Nanobody design against a Brevundimonas antibiotic biosynthesis monooxygenase

This site on the antibiotic biosynthesis monooxygenase from Brevundimonas sp. posed a mixed chemical problem. Its helices, strands and loops placed greasy side chains beside polar and charged groups, so a binder had to cover the former without stranding the latter. All structures and binding outcomes here were computed, and none were measured.

Target sequence: MYGLITRLTANPGQREALTELLVGGLAYRPGCLSYIVALDPQTHDGLWVTEVWMDEAAHKASLAMPETKSFTTRGWPMIATMHDTVVTQPVGGLGLD

Starting nanobody: QVQLVESGGGVVQTGDSLMLSCTVSGHFAFGPAMGWFRQTPRKQREFVAAINYWGDSTIYGNSVKGRFTVSRDNAKNMVYLRMNSLKPEDTAVYFCAVLNSFSISGSSVENYNYWGQGTQVTVSS

Predicted starting complex, target first:
Amino acid sequence: MYGLITRLTANPGQREALTELLVGGLAYRPGCLSYIVALDPQTHDGLWVTEVWMDEAAHKASLAMPETKSFTTRGWPMIATMHDTVVTQPVGGLGLD
Amino acid sequence: QVQLVESGGGVVQTGDSLMLSCTVSGHFAFGPAMGWFRQTPRKQREFVAAINYWGDSTIYGNSVKGRFTVSRDNAKNMVYLRMNSLKPEDTAVYFCAVLNSFSISGSSVENYNYWGQGTQVTVSS
């Protein structure tokens, strides 16, 4: 499994809209095993995206999908900062079996 | 994490063509947009070109429009700048960069969060 953890900062006033686009647009792609969007309770505009994929190839293929392109067009203007992405190697968990 | 390595620079004659390459390594949650900039010793970095991840949206600086072409090969993690009809004023260090969370319409240096070390292009008259 191939895991990604990304912290985002939304533009002021746009965190809720960005969250809706992420959950509604990107959570249902082939090879994605888990896609969790969480608000950062310590900041006004921060959020986290935690992803688990079958493998790195499935994730790379997802970047070319129409759903991903559609999100990027609408959601990209709402993102003030995309912080570094942390790569993980998920080994399992509730909901991943 | 993110590393960018430019290559393909050199010394050429006025009117020649040259292709620069940028190897992009790292892990990205979304497909990154990429840009090319250039710098002479006494000037700030000048925007040259940008391309989105899918290669279907590009923009060019006015001084290079019609002469330069940006392209990419995502299977190889490469971004290219083909430079045609080179002029002495194209002499500079050329940098590739990763666009942070803004659209490719951003031409300002502050819109890019990762940079390569640059490659020298010198155009003789």

Numbering runs sequentially along each chain, without an antibody scheme. Every edit was to the binder and was made on the best design so far.

The first candidate, Ala33→Glu + Trp54→Phe + Asn100→Ser, was predicted to improve affinity and was carried forward. In CDR1, Glu33 hydrogen-bonded to and lay against target Trp76, where alanine had made no steady contact. In CDR2, Phe54 gave up tryptophan's hydrogen bond to the target's Leu63 backbone and rested on Ala64 and Lys69. In CDR3, Ser100 paired backbones with target Met82. No single edit could be credited.

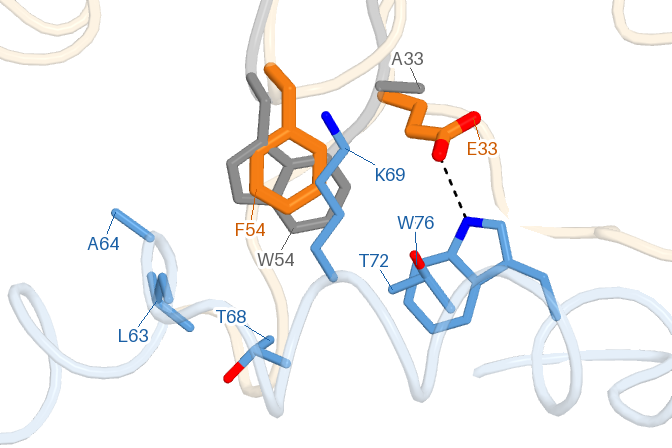
Trp54→Phe and Ala33→Glu, with old side chains gray, new ones orange and target residues, including Leu63, Lys69 and Trp76, blue. Only one of the repeated predictions is pictured each time, with dashes for its possible hydrogen bonds; the discussion ignores those that don't recur across predictions.

With Ala29→Met + Glu33→Ala + Ile104→Leu, the binder was expected to bind about equally well, and the edits were not kept. Met29 reached beyond target Thr6 to Leu8 and Val49 but lost a backbone hydrogen bond to His59, while Ala33 let go of target Trp76. Position 104 made no steady contact either way. Gains and losses may have cancelled.

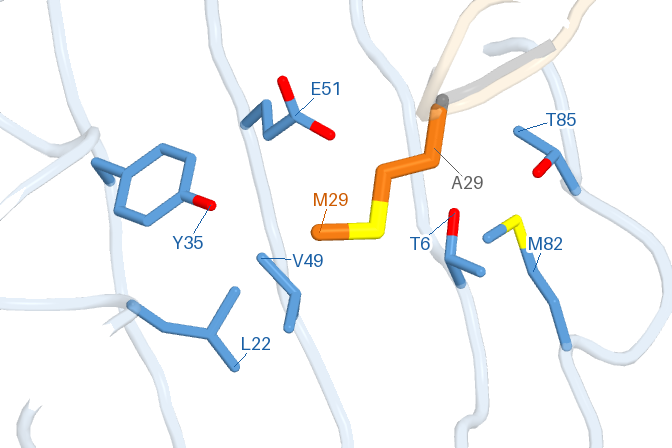
Ala29→Met with target Thr6, Val49 and Met82.

Ala29→Pro was modelled as the stronger binder and became the best design so far. Proline kept the contact with target Thr6 and added Met82 and Thr85, although the His59 hydrogen bond disappeared. Binder Phe30 also reached target Leu22. Fuller nonpolar contact than alanine offered was a plausible explanation.

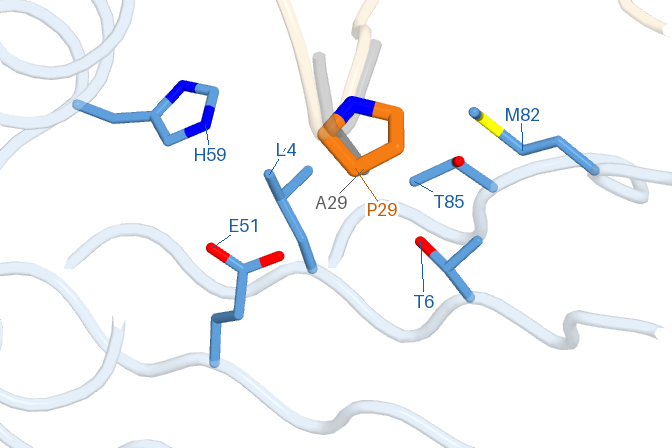
Ala29→Pro with target Thr6, Met82 and Thr85.

Predicted affinity fell sharply with Tyr53→Leu, which was discarded. The CDR2 tyrosine had rested on target Leu63, and without it no reliable complex emerged. Leucine is also hydrophobic, so the ring's shape or its hydroxyl may have mattered.

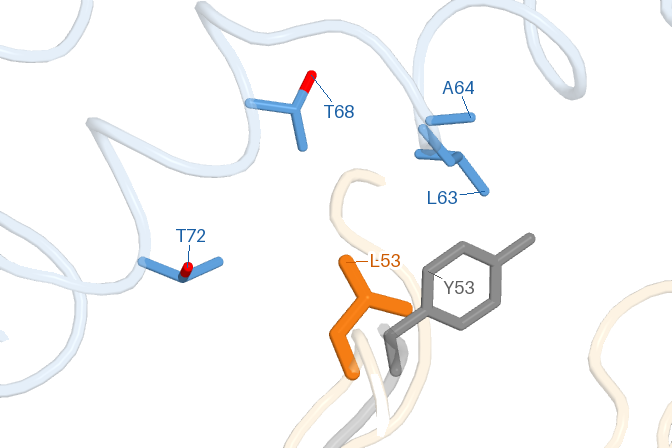
Tyr53→Leu with target Leu63, Ala64 and Thr68.

Phe30→Lys + Ser101→His + Asn113→Ala was expected to bind far worse and was rejected. No credible binding mode was found. Phe30 had sat among target Leu22, Leu26, Phe71, Trp76 and Met82, a costly place to bury a charge. That made lysine the likeliest cause, although Ser101 had bonded to the target's Ala80 backbone and Asn113 had grazed Met82.

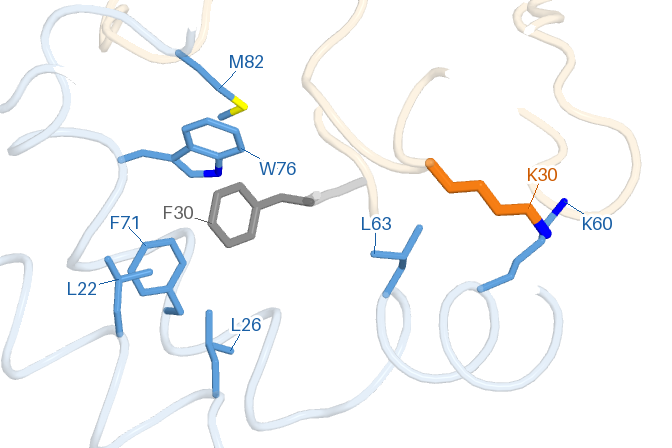
Phe30→Lys, laid onto the earlier design's pose, with target Leu26, Phe71 and Trp76.

Ser100→Asn + Ile104→Asn + Gly106→Val was predicted to be the stronger binder and was adopted. The restored Asn100 paired backbones with target Met82 as serine had, and neither of the other CDR3 positions touched the target steadily. Elsewhere, binder Ser103 engaged target Asn11 and Pro77, Pro29 bonded to target His59, and Phe30 left target Leu22. The benefit may have come indirectly, through loop shape.

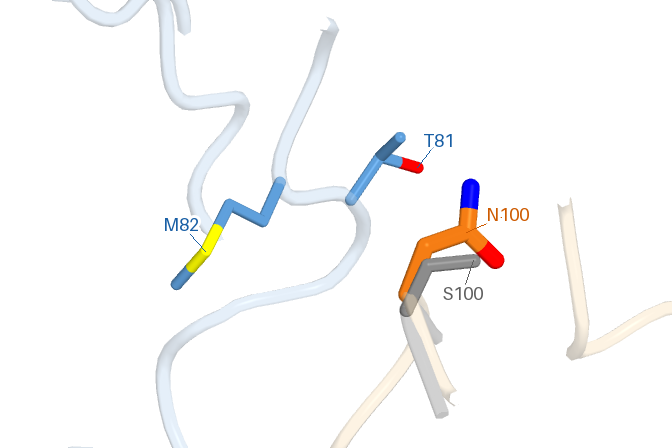
Ser100→Asn with target Thr81 and Met82.

Computed affinity was roughly retained with Pro29→Met, and proline stayed. Methionine kept the contacts with target Thr6 and His59 while trading Met82 and Thr85 for Val49. The position apparently accepted either way of covering nonpolar surface.

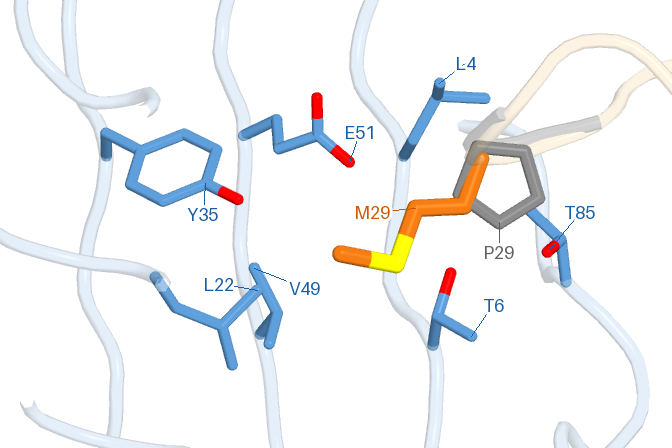
Pro29→Met with target Thr6, Val49 and Thr85.

Ser103→Trp was expected to bind much worse and was dropped. Serine had hydrogen-bonded to target Asn11 and the Ile79 backbone and touched Pro77, whereas tryptophan only brushed Trp76. Binder Pro29, Glu33 and Phe102 also lost hydrogen bonds, suggesting that the bulky ring had displaced CDR3 and disturbed CDR1.

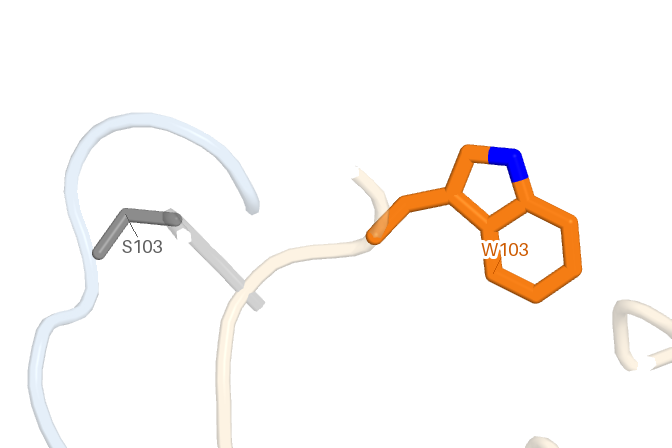
Ser103→Trp, with the old binder laid onto the new pose and no target residue close enough to draw.

Tyr53→Leu + Phe54→Tyr + Asn100→Asp was modelled as a far weaker binder and was set aside. No dependable pose remained to show the fate of the contacts with target Leu63, Ala64, Lys69 and Met82. Leu53 alone had done the same, so little could be learned about its companions.

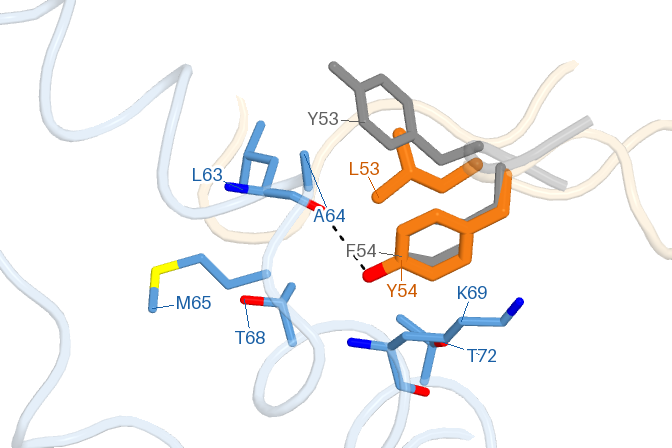
Phe54→Tyr and Tyr53→Leu with target Leu63, Ala64 and Lys69.

Predicted affinity dropped steeply for Phe54→His + Ser103→Arg + Tyr114→Phe, which was not kept. His54 gained a hydrogen bond to the target's Leu63 backbone but left Ala64. Arg103 lay against target Asn11 and Ala80 without serine's hydrogen bonds, and Phe114 lacked the hydroxyl to bond with target Asp84. Binder Phe102 also came away from target Ile79. A loosened CDR3 probably contributed.

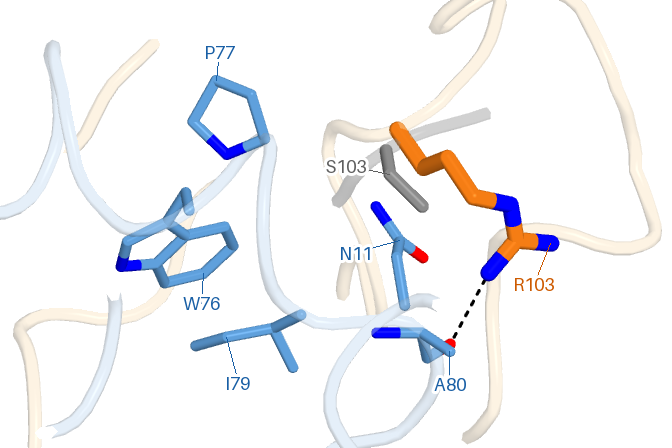
Ser103→Arg with target Asn11, Ile79 and Ala80.

With Pro29→Tyr + Glu33→Val + Tyr114→Lys, much poorer binding was expected, and the candidate was rejected. Tyr29 hydrogen-bonded to target Tyr35 and Glu51, and Lys114 formed a salt bridge with target Asp84. However, Val33 lost target Trp76, and CDR3 lost hydrogen bonds to the target backbone at Ile79, Ala80 and Met82. The new polar contacts apparently could not compensate.

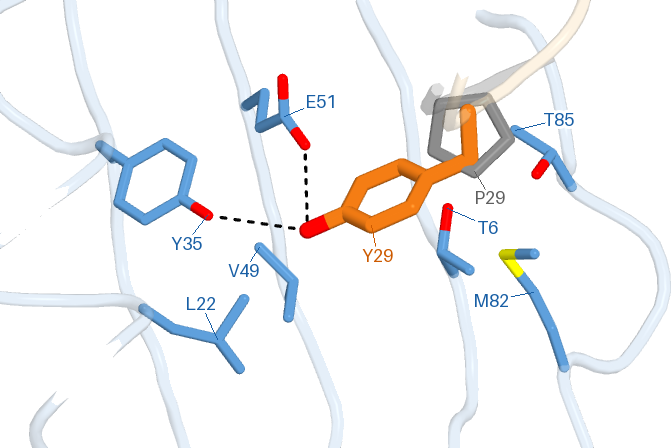
Pro29→Tyr with target Thr6, Tyr35 and Glu51.

Pro29→Leu + Glu33→Gly + Phe102→Asn was predicted to be a weaker binder and was not adopted. Leu29 touched target Thr6, Leu8 and Val49, while Gly33 lost Trp76. Asn102 bonded to the target backbone at Trp76 and Ala80 but gave up phenylalanine's contacts with Ile79 and Met82, and neighboring Ser103 lost much of its hold. Reduced nonpolar cover may have contributed.

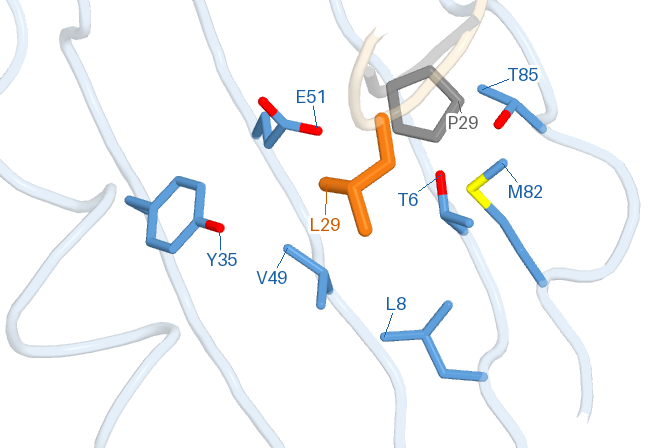
Pro29→Leu with target Thr6, Leu8 and Val49.

Computed affinity diminished greatly with His27→Ala + Gly31→Leu + Ser101→Gln, which was discarded. His27 had hydrogen-bonded to target Tyr2 and covered Val87, both of which alanine merely skimmed. Leu31 pressed against target Leu63 and Thr68, and Gln101 bonded to target Thr81 instead of the Ala80 backbone. Framework Asn74 and Asn77 both released target Lys60, hinting that the binder had shifted.

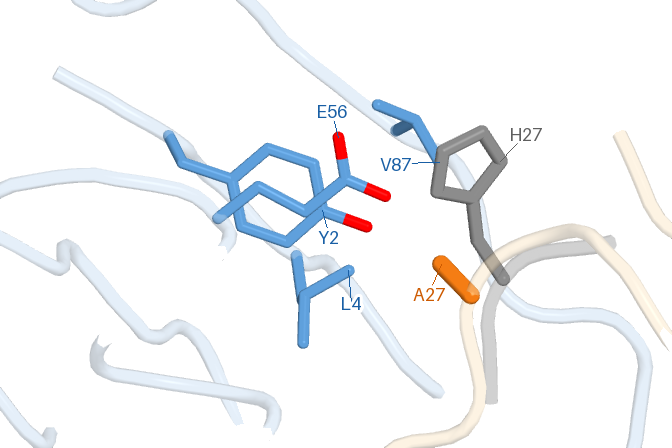
His27→Ala with target Tyr2, Leu4 and Val87.

Gly31→Phe + Glu33→Lys + Asn100→Tyr was expected to bind far worse and was dropped. It yielded no convincing complex. Large rings replaced a glycine near target Leu63 and an asparagine paired with Met82, and the charge beside target Trp76 was reversed. Crowding was plausible but unconfirmed.

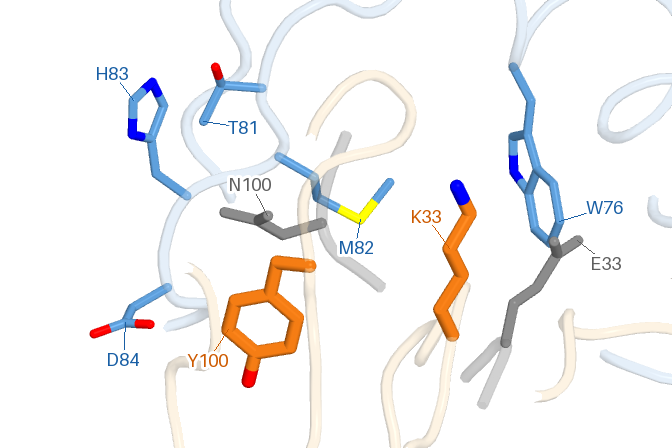
Asn100→Tyr and Glu33→Lys with target Trp76, Thr81 and Met82.

Tyr53→Arg + Ser101→Gly + Tyr114→Arg was modelled as a much weaker binder and was rejected. It could not be placed reliably after changes to the residues facing target Leu63, Ala80 and Asp84. The result fitted a need for Tyr53 without isolating it.

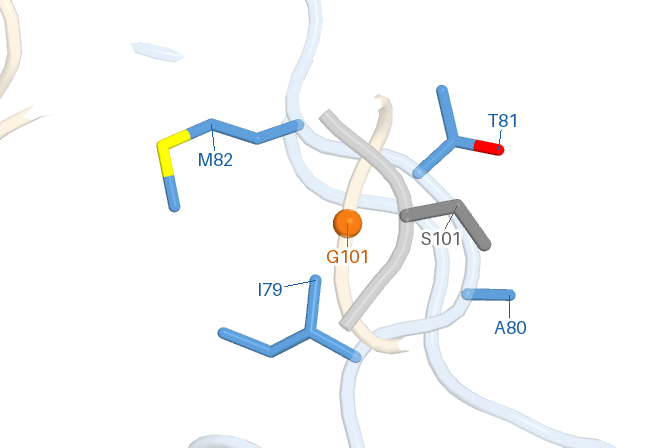
Ser101→Gly with target Ala80, Thr81 and Met82.

Predicted affinity was far lower for Gly31→Tyr + Phe54→Arg + Ser103→Arg, which was also left behind. No trustworthy pose emerged. Arg54 would have brought positive charge near target Lys69, and positions 31 and 103 had been enlarged in other poorly rated candidates, so several causes were possible.

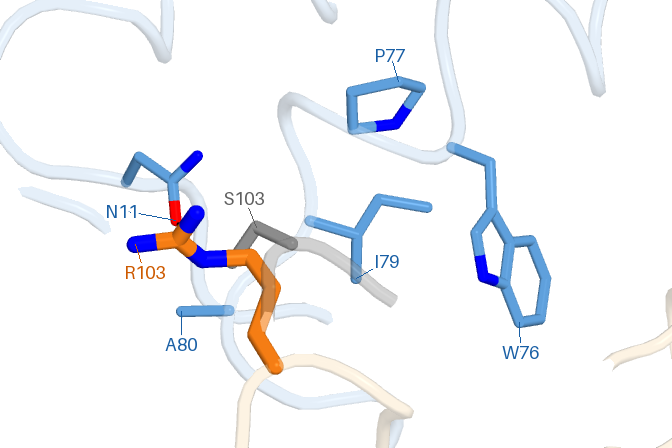
Ser103→Arg with target Asn11, Pro77 and Ile79.

The best design overall was the sixth candidate, which differed from the start by Ala29→Pro + Ala33→Glu + Trp54→Phe + Ile104→Asn + Gly106→Val. It was predicted to bind far better than the starting nanobody, though its modelled interface was only moderately certain.

Final sequence: QVQLVESGGGVVQTGDSLMLSCTVSGHFPFGPEMGWFRQTPRKQREFVAAINYFGDSTIYGNSVKGRFTVSRDNAKNMVYLRMNSLKPEDTAVYFCAVLNSFSNSVSSVENYNYWGQGTQVTVSS

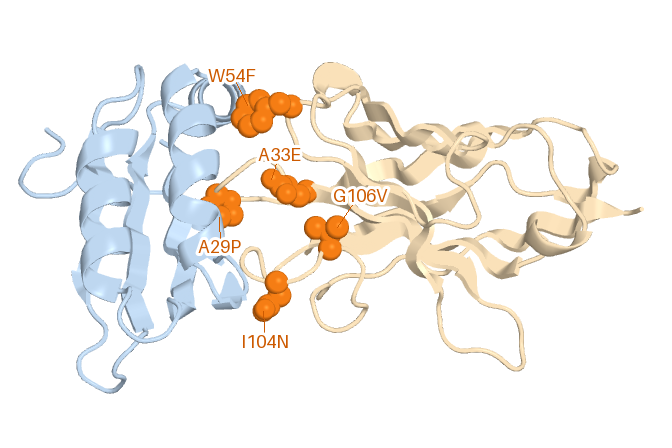
The whole final complex, with the target pale blue, the binder pale orange and side chains that differ from the start as orange spheres.

The predictions favored a nonpolar center held by well-placed hydrogen bonds. In CDR1, that meant Phe30 among target Leu26, Phe71, Trp76 and Met82, proline or methionine at 29 over target Thr6, His27 against target Tyr2, and Glu33 beside target Trp76. In CDR2, they favored aromatic Tyr53 on target Leu63 and Phe54 on target Ala64 and Lys69. CDR3 did best with residues 100 to 103 running along the target backbone from Ile79 to Met82, with small polar serines flanking Phe102, and with Tyr114 bonded to target Asp84. Binder Asp56 paired with target Lys69, and framework Asn74 and Asn77 with target Lys60, though none of these was edited.

The clearest changes to avoid, each tested alone, were leucine at binder position 53 and tryptophan at 103. Charge at 30 and bulk at 31 were also disfavored, but only in combination with other edits. New side-chain contacts did not raise predicted affinity when CDR3 lost its hold on the target backbone.